# Edits to a minibinder against a gammaproteobacterial toxin

The target is a toxin, or possibly one domain of it, from a Gammaproteobacteria bacterium.

Target sequence: MPSYRLSPEAKKELLTIHAHTQYKWGIQQAQKYIDALEKKCEQLARSPHIGRERPEIKTGYRSITEGKHVIFYRVGDSGIEILRVLHGRMDIEHRMEQL

Starting binder sequence: NNLTKAERMRAMIYESIPLVKDVAKKTKSPRMVQLPIDYVEDLIAEVERAIKDPKTSKKDKAEDRVLLKELKALLKDLKAKKKEVEAEVAAESQ

A model of the two together, with the target as the first chain:
């Protein structure tokens, strides 16, 4: 089955999202939201083309929105790599240059 | 601030430890404990690369080894937490 891999940056970002959502809305909402983000990543692994191409950031990068976050990814050799999971209000081009 | 590359790496990793512990402590899903585990494994690999790098000073290698020991202890605790959560889920399925 097609799979996805999280970059170290994306792992930290998901941990941060979990902790912040849990603080604000409790453990059940945090788990539901993180589950939704992970299910979107699974969907992207099966259908990588559904995200928008982002060549202005870097050739081969794609993105898709889930809730309040934008998932940035690229197609790799054996699946997709989730590069970043950034809040949609952030300066995305600046944040992606720090990869 | 004029921190070295090694000092910045350690500062970032030390800052992440409470985040890892907070997420792992409160989850009841084995899958949700796996994310902290995977992240700590990434941190361990980064510190091990720094220790092996001949450009890293003796002082920085000594401090990196202290951090590595802490990360490995954290990883052991996270894996134990995952087993606890797995056992709780199994008991609830009876």
């Amino acid at each position: 089955m097609p799979s996805y891999r999280l970059s170290p940056e994306a792992k930290k970002e998901l941990l941060t999202i979990h902790a912040h959502t849990q603080y604000k809305w409790g453990i059940q909402q945090a788990q539901k939201y993180i589950d939704a983000l992970e299910k979107k990543c699974e969907q992207l692994a099966r259908s990588p083309h559904i995200g928008r191409e982002r060549p202005e950031i870097k050739t081969g990068y794609r993105s898709i929105t889930e809730g309040k976050h934008v998932i940035f990814y690229r197609v790799g050799d054996s699946g997709i790599e989730i590069l970043r999971v950034l809040h949609g209000r952030m300066d995305i081009e600046h944040r992606m240059e720090q990869l | 601030n004029n921190l070295t590359k090694a000092e910045r790496m350690r500062a970032m990793i030390y800052e992440s430890i409470p985040l890892v512990k907070d997420v792992a402590k409160k989850t009841k899903s084995p899958r949700m404990v796996q994310l902290p585990i995977d992240y700590v494994e990434d941190l361990i690999a980064e510190v091990e690369r720094a220790i092996k790098d001949p450009k890293t000073s003796k002082k920085d290698k000594a401090e990196d080894r202290v951090l590595l020991k802490e990360l490995k202890a954290l990883l052991k605790d996270l894996k134990a937490k995952k087993k606890e959560v797995e056992a709780e889920v199994a008991a609830e399925s009876q």

All structures and binding effects described here are computed predictions, not measurements.

## Isoleucine in place of Tyr39

Tyr39, in the binder's second helix, lies against target Lys11, Lys12 and Leu15. With isoleucine there, predicted affinity falls sharply, and no reliable bound arrangement emerges. A short, branched side chain probably cannot cover the surface that the ring spans.

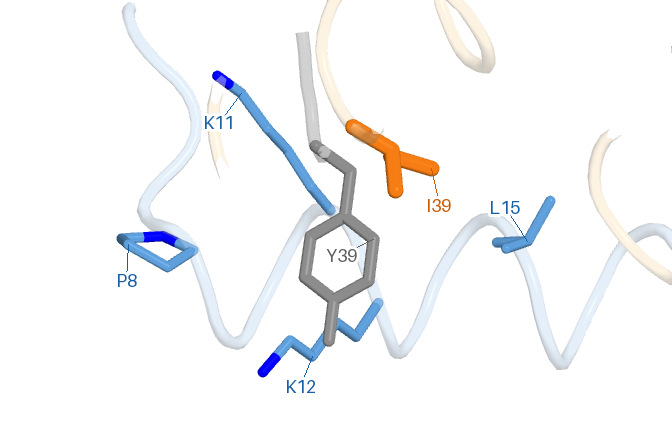
Isoleucine (orange) in place of Tyr39 (gray), with target Pro8, Lys11, Lys12 and Leu15 (blue). Dashes in these pictures mark polar contacts in a single prediction; a bond that most other predictions lack is treated as absent in the text.

## Tyrosine in place of Arg31, arginine in place of Tyr39

Binder Arg31 forms salt bridges with target Asp35 and Glu38, while Tyr39 covers the Leu15 patch. Computed binding goes down steeply, and the binder's placement becomes uncertain. Losing the salt bridges or bringing positive charge near the target's lysines could each be responsible.

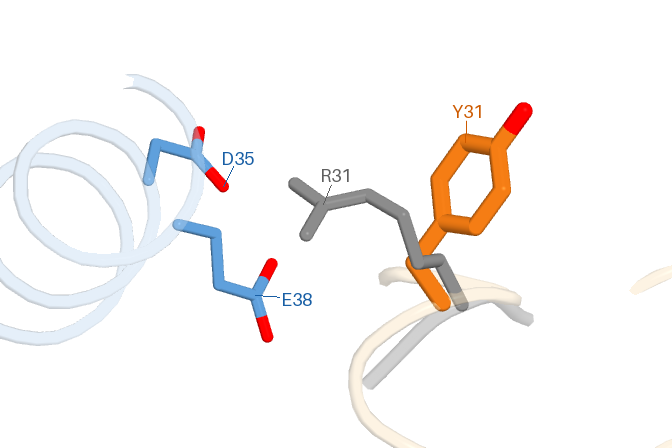
Tyrosine in place of Arg31, overlaid on the incumbent's pose, with target Asp35 and Glu38.

## Alanine in place of Val23, aspartate in place of Pro36

Val23, in the binder's first helix, meets target Leu15 and His18; Pro36 reaches Leu15 from the second. The pair is predicted to impair binding severely, leaving no dependable model of the complex. Both edits plausibly weaken the nonpolar cover over that leucine.

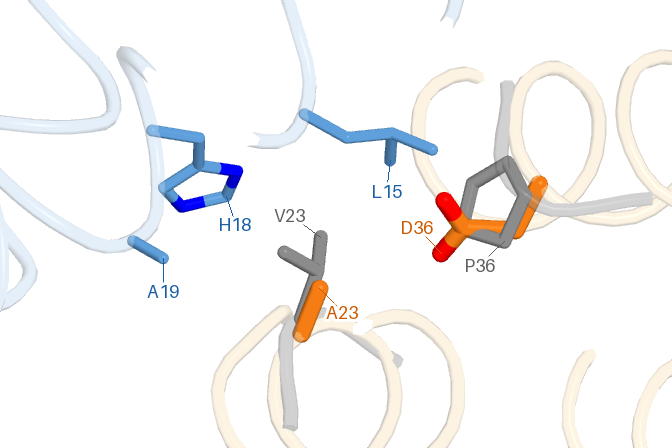
Alanine in place of Val23 and aspartate in place of Pro36, overlaid on the incumbent's pose, with target Leu15, His18 and Ala19.

## Asparagine in place of Val20

Binder Val20 only grazes target Leu15. Predicted affinity decreases greatly, and the mutant has no well-defined docking. So light a contact hardly explains this; a polar amide may disturb the binder's own helix packing.

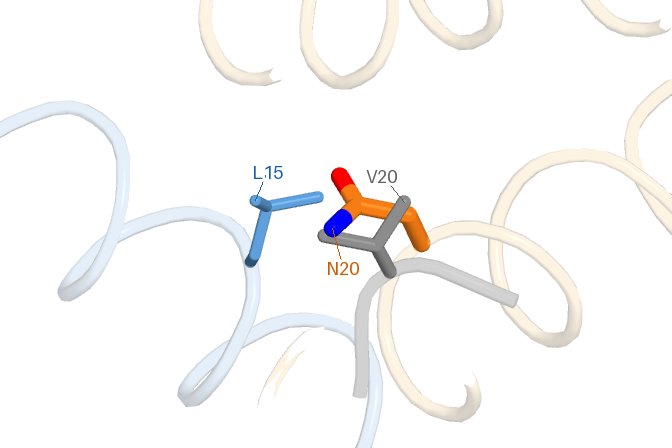
Asparagine in place of Val20, with target Leu15.

## Leucine in place of Met32, glutamate in place of Leu35

In the binder's second helix, Met32 touches target Ile34, and Leu35 nestles against target Lys11, Leu14 and Leu15. Computed binding drops far below the incumbent's, with no trustworthy placement. Burying a carboxylate among leucines is the likelier cause, although the edits are not separated.

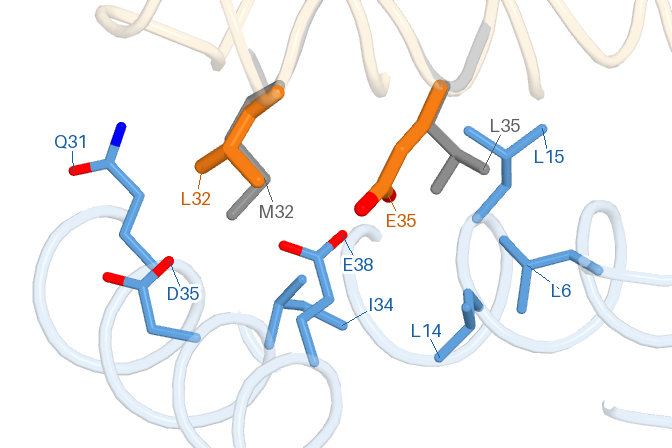
Glutamate in place of Leu35 and leucine in place of Met32, overlaid on the incumbent's pose, with target residues including Leu14, Leu15 and Ile34.

## Phenylalanine in place of Tyr39

This edit removes the hydroxyl from the binder ring that meets target Lys11, Lys12 and Leu15. Predicted affinity falls, though less than with isoleucine. Phenylalanine keeps the same partners, so the contacts leave the loss unexplained.

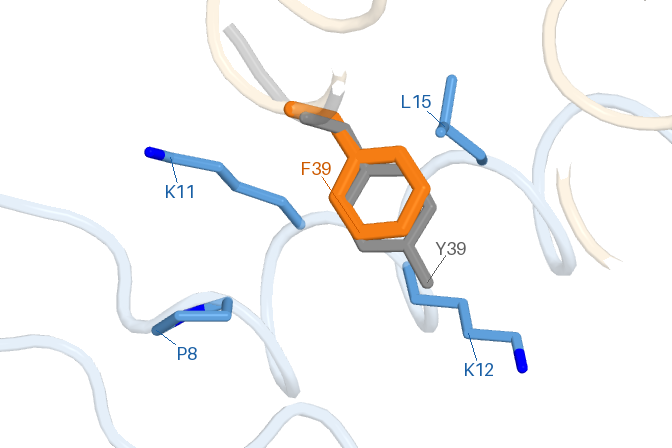
Phenylalanine in place of Tyr39, with target Pro8, Lys11, Lys12 and Leu15.

## Glutamine in place of Leu19, tryptophan in place of Ser29

Binder Leu19 rests against target Leu15 and Thr16, and the loop residue Ser29 brushes target Gln31. Together the edits are predicted to impair binding heavily, and no convincing complex forms. Glutamine may sacrifice nonpolar contact, or tryptophan may crowd the loop.

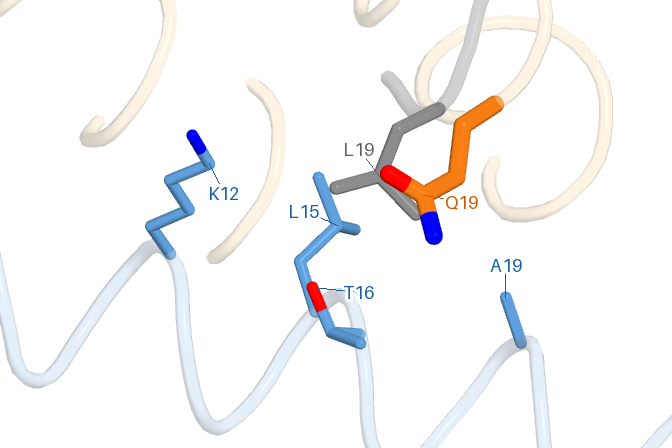
Glutamine in place of Leu19, with target Lys12, Leu15, Thr16 and Ala19.

## Aspartate in place of Met12

Met12, in the binder's first helix, makes only glancing contact with target Lys12. Predicted affinity increases, and this mutant becomes the incumbent. Asp12 has no persistent target partner, so direct contacts do not explain the gain. Longer-range attraction to the target's lysines is one possibility.

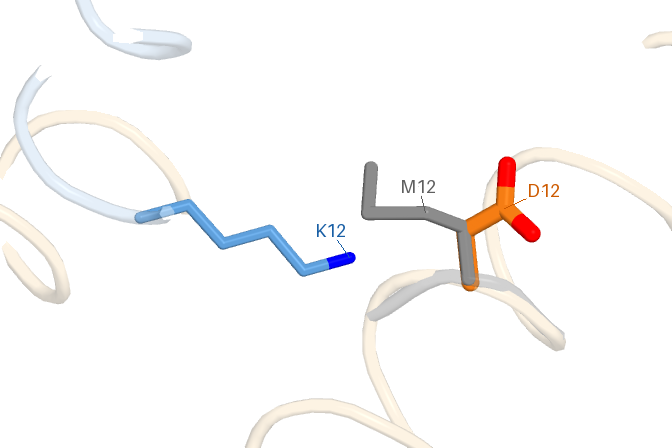
Aspartate in place of Met12, with target Lys12.

## Alanine in place of Val20, leucine in place of Met32

Binder Val20 sits at the fringe of target Leu15, and Met32 leans on target Ile34. Computed binding goes down. Leu32 retains Ile34 and adds target Gln31, while Ala20 loses steady contact. The smaller alanine may loosen local packing, but neither edit is isolated.

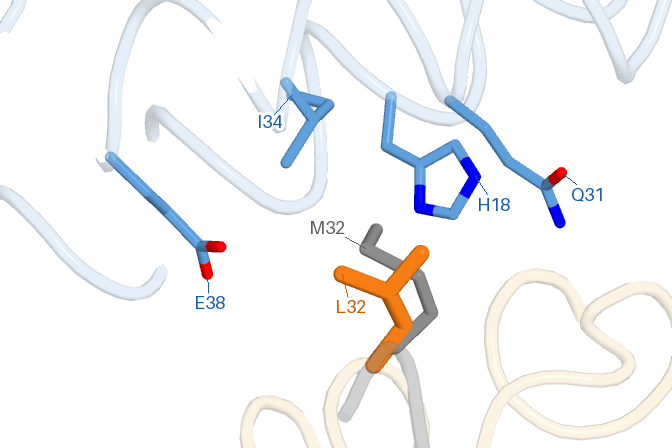
Leucine in place of Met32, with target His18, Gln31, Ile34 and Glu38.

## Valine in place of Thr27

Thr27, in a binder loop, hydrogen-bonds to target Gln31. Predicted affinity is essentially unchanged, and the incumbent stays. Val27 skims target His18, Ile27 and Gln31, while binder Met32 gains contact with Gln31. The hydrogen bond seems dispensable, or these contacts offset its loss.

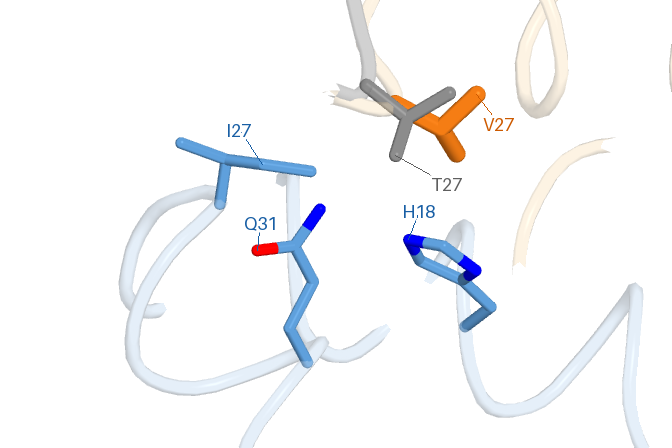
Valine in place of Thr27, with target His18, Ile27 and Gln31.

## Histidine in place of Asp22, glycine in place of Pro36

Asp22, in the binder's first helix, scarcely reaches target Ala19, while Pro36 presses against target Leu15. Predicted affinity rises substantially, and both edits join Asp12 in the new incumbent.

His22 lies against Ala19 and hydrogen-bonds to target Gln22, and Gly36 only grazes Leu15. Binder Tyr39 gains target Pro8, while binder Thr27 loses its bond to Gln31. The imidazole offers both a flat surface and a polar partner, and removing proline may let the second helix settle differently. Either edit, or both, could supply the gain.

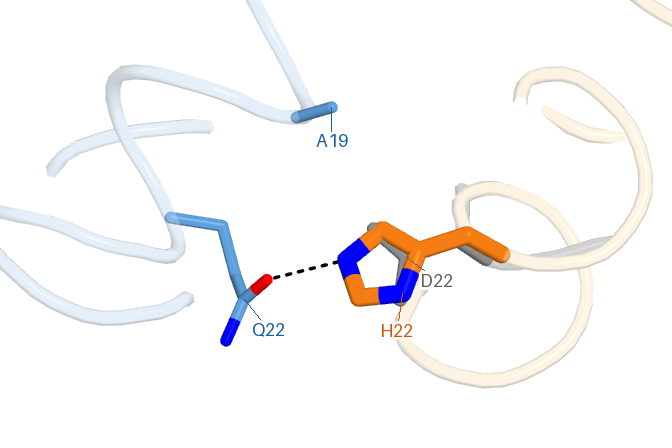
Histidine in place of Asp22, with target Ala19 and Gln22.

## Phenylalanine in place of Met32

Binder Met32 now contacts target Leu15 and His18. The edit is predicted to impair binding. Phe32 keeps His18 but trades Leu15 for target Ile34, suggesting that a bulky, rigid ring fits this space less well than an aliphatic chain.

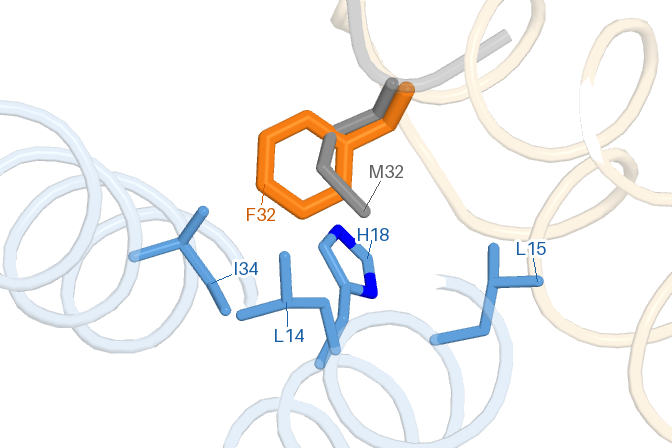
Phenylalanine in place of Met32, with target Leu14, Leu15, His18 and Ile34.

## Methionine in place of Tyr39

In the incumbent, Tyr39 spans target Pro8, Lys11, Lys12 and Leu15. Predicted affinity decreases sharply. Met39 keeps all but Pro8, yet binder His22 loses its bond to target Gln22, and binder Val23 parts from target Leu15 and His18. These distant losses suggest that the ring helps seat the whole binder.

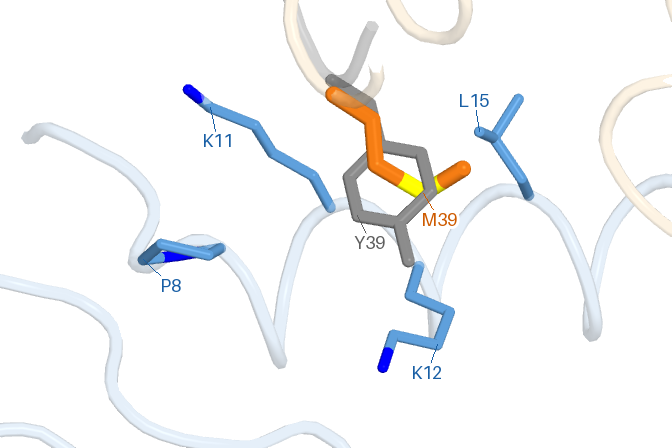
Methionine in place of Tyr39, with target Pro8, Lys11, Lys12 and Leu15.

## Threonine in place of Ser57

Ser57 sits in a binder loop with no lasting target contact. Computed binding holds level, and the edit is not retained. Thr57 likewise stays clear of the target, which probably accounts for the indifference.

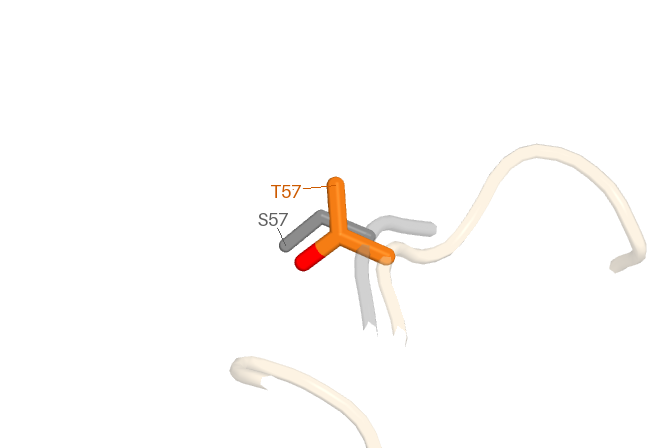
Threonine in place of Ser57, with no target residue close enough to draw.

## Methionine in place of Val23, lysine in place of Arg31

Binder Val23 touches target Leu15, His18 and Ala19, and Arg31 forms a salt bridge with target Glu38. Predicted affinity stays about the same, so the incumbent stands. Met23 keeps Leu15 and His18, Lys31 merely brushes Glu38, and binder Tyr39 loses target Pro8. Unless the edits compensate for each other, the salt bridge appears to matter little.

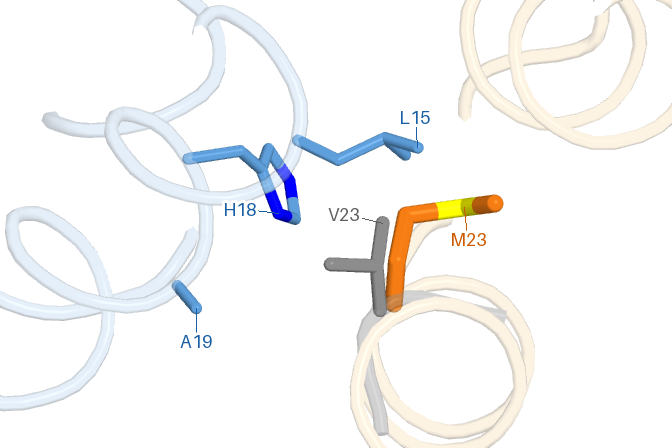
Methionine in place of Val23, with target Leu15, His18 and Ala19.

## Phenylalanine in place of Tyr39, alongside Asp12, His22 and Gly36

The hydroxyl is again removed from binder Tyr39, whose target partners now include Pro8. Computed binding shows no clear change, and tyrosine is kept. Phe39 loses Pro8 but holds target Lys11, Lys12 and Leu15. The ring appears to do most of the work, with the hydroxyl's value depending on the surrounding design.

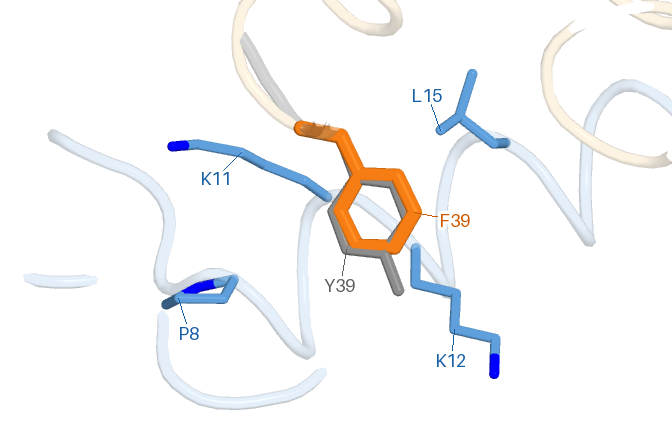
Phenylalanine in place of Tyr39, with target Pro8, Lys11, Lys12 and Leu15.

## Lysine in place of Leu19

Binder Leu19 lies across target Leu15 and Thr16. With lysine, predicted affinity falls. Lys19 touches and hydrogen-bonds to Thr16 but leaves Leu15, and binder Asp42 no longer nestles against target Lys11. The new bond apparently cannot repay the lost nonpolar contact.

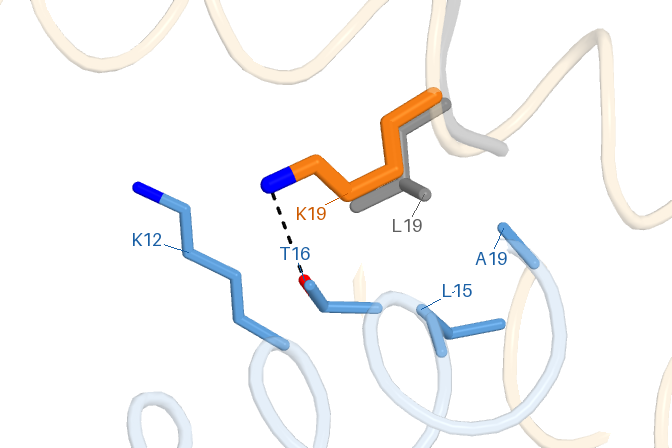
Lysine in place of Leu19, with target Lys12, Leu15, Thr16 and Ala19.

## Alanine in place of Ser29, leucine in place of Met32

Binder Ser29 skirts target Gln31, while Met32 meets target Leu15 and His18. The pair is predicted to leave binding much as it was, and neither edit is adopted. Ala29 still brushes Gln31, and Leu32 contacts His18 and target Ile34. Phenylalanine had those same partners, so leucine's smaller size may be why it is tolerated.

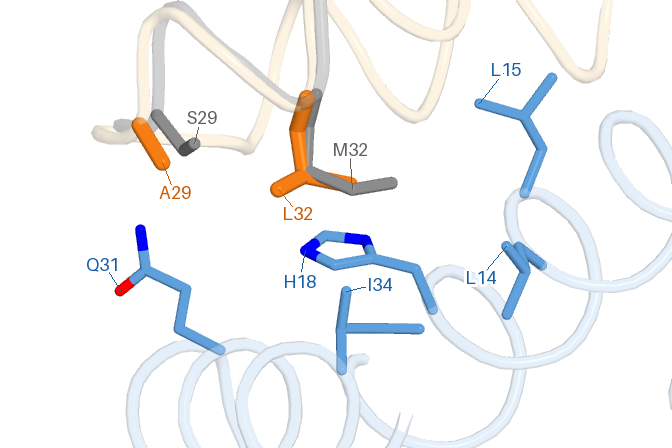
Leucine in place of Met32 and alanine in place of Ser29, with target Leu14, Leu15, His18, Gln31 and Ile34.

## The final design and what the target favors

The best design carries aspartate in place of Met12, histidine in place of Asp22 and glycine in place of Pro36. Its predicted binding is far stronger than the starting binder's, and its interface is confidently modelled.

Final binder sequence: NNLTKAERMRADIYESIPLVKHVAKKTKSPRMVQLGIDYVEDLIAEVERAIKDPKTSKKDKAEDRVLLKELKALLKDLKAKKKEVEAEVAAESQ

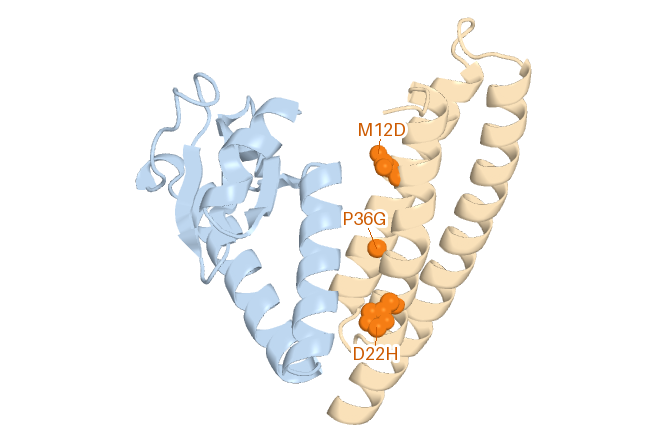
The final complex, with the target pale blue, the binder pale orange and the changed side chains as orange spheres.

The predictions favor nonpolar cover around target Leu15, supplied by binder Leu19, Val23, Met32, Leu35 and Tyr39. Position 39 does best with an aromatic ring, tyrosine being the safer choice. Methionine at 23 and leucine at 32 are each tolerated within a paired edit, and valine remains preferred at 20.

Around this patch, the favored design places binder Asp42 in a salt bridge with target Lys11, Ser16 in a hydrogen bond with target Lys12, and Asp38 and Lys26 against target Lys11 and Gln22, respectively; these positions are not varied. The predictions also favor an acidic residue at binder position 12, and His22 together with Gly36. The polar contacts of binder Thr27 and Arg31 look less important.

The predictions disfavor non-aromatic residues at binder position 39, phenylalanine at 32, lysine at 19 and asparagine at 20. On the weaker evidence of paired edits, they also argue against glutamine at 19 and acidic side chains at 35 or 36, beside the target's Leu15.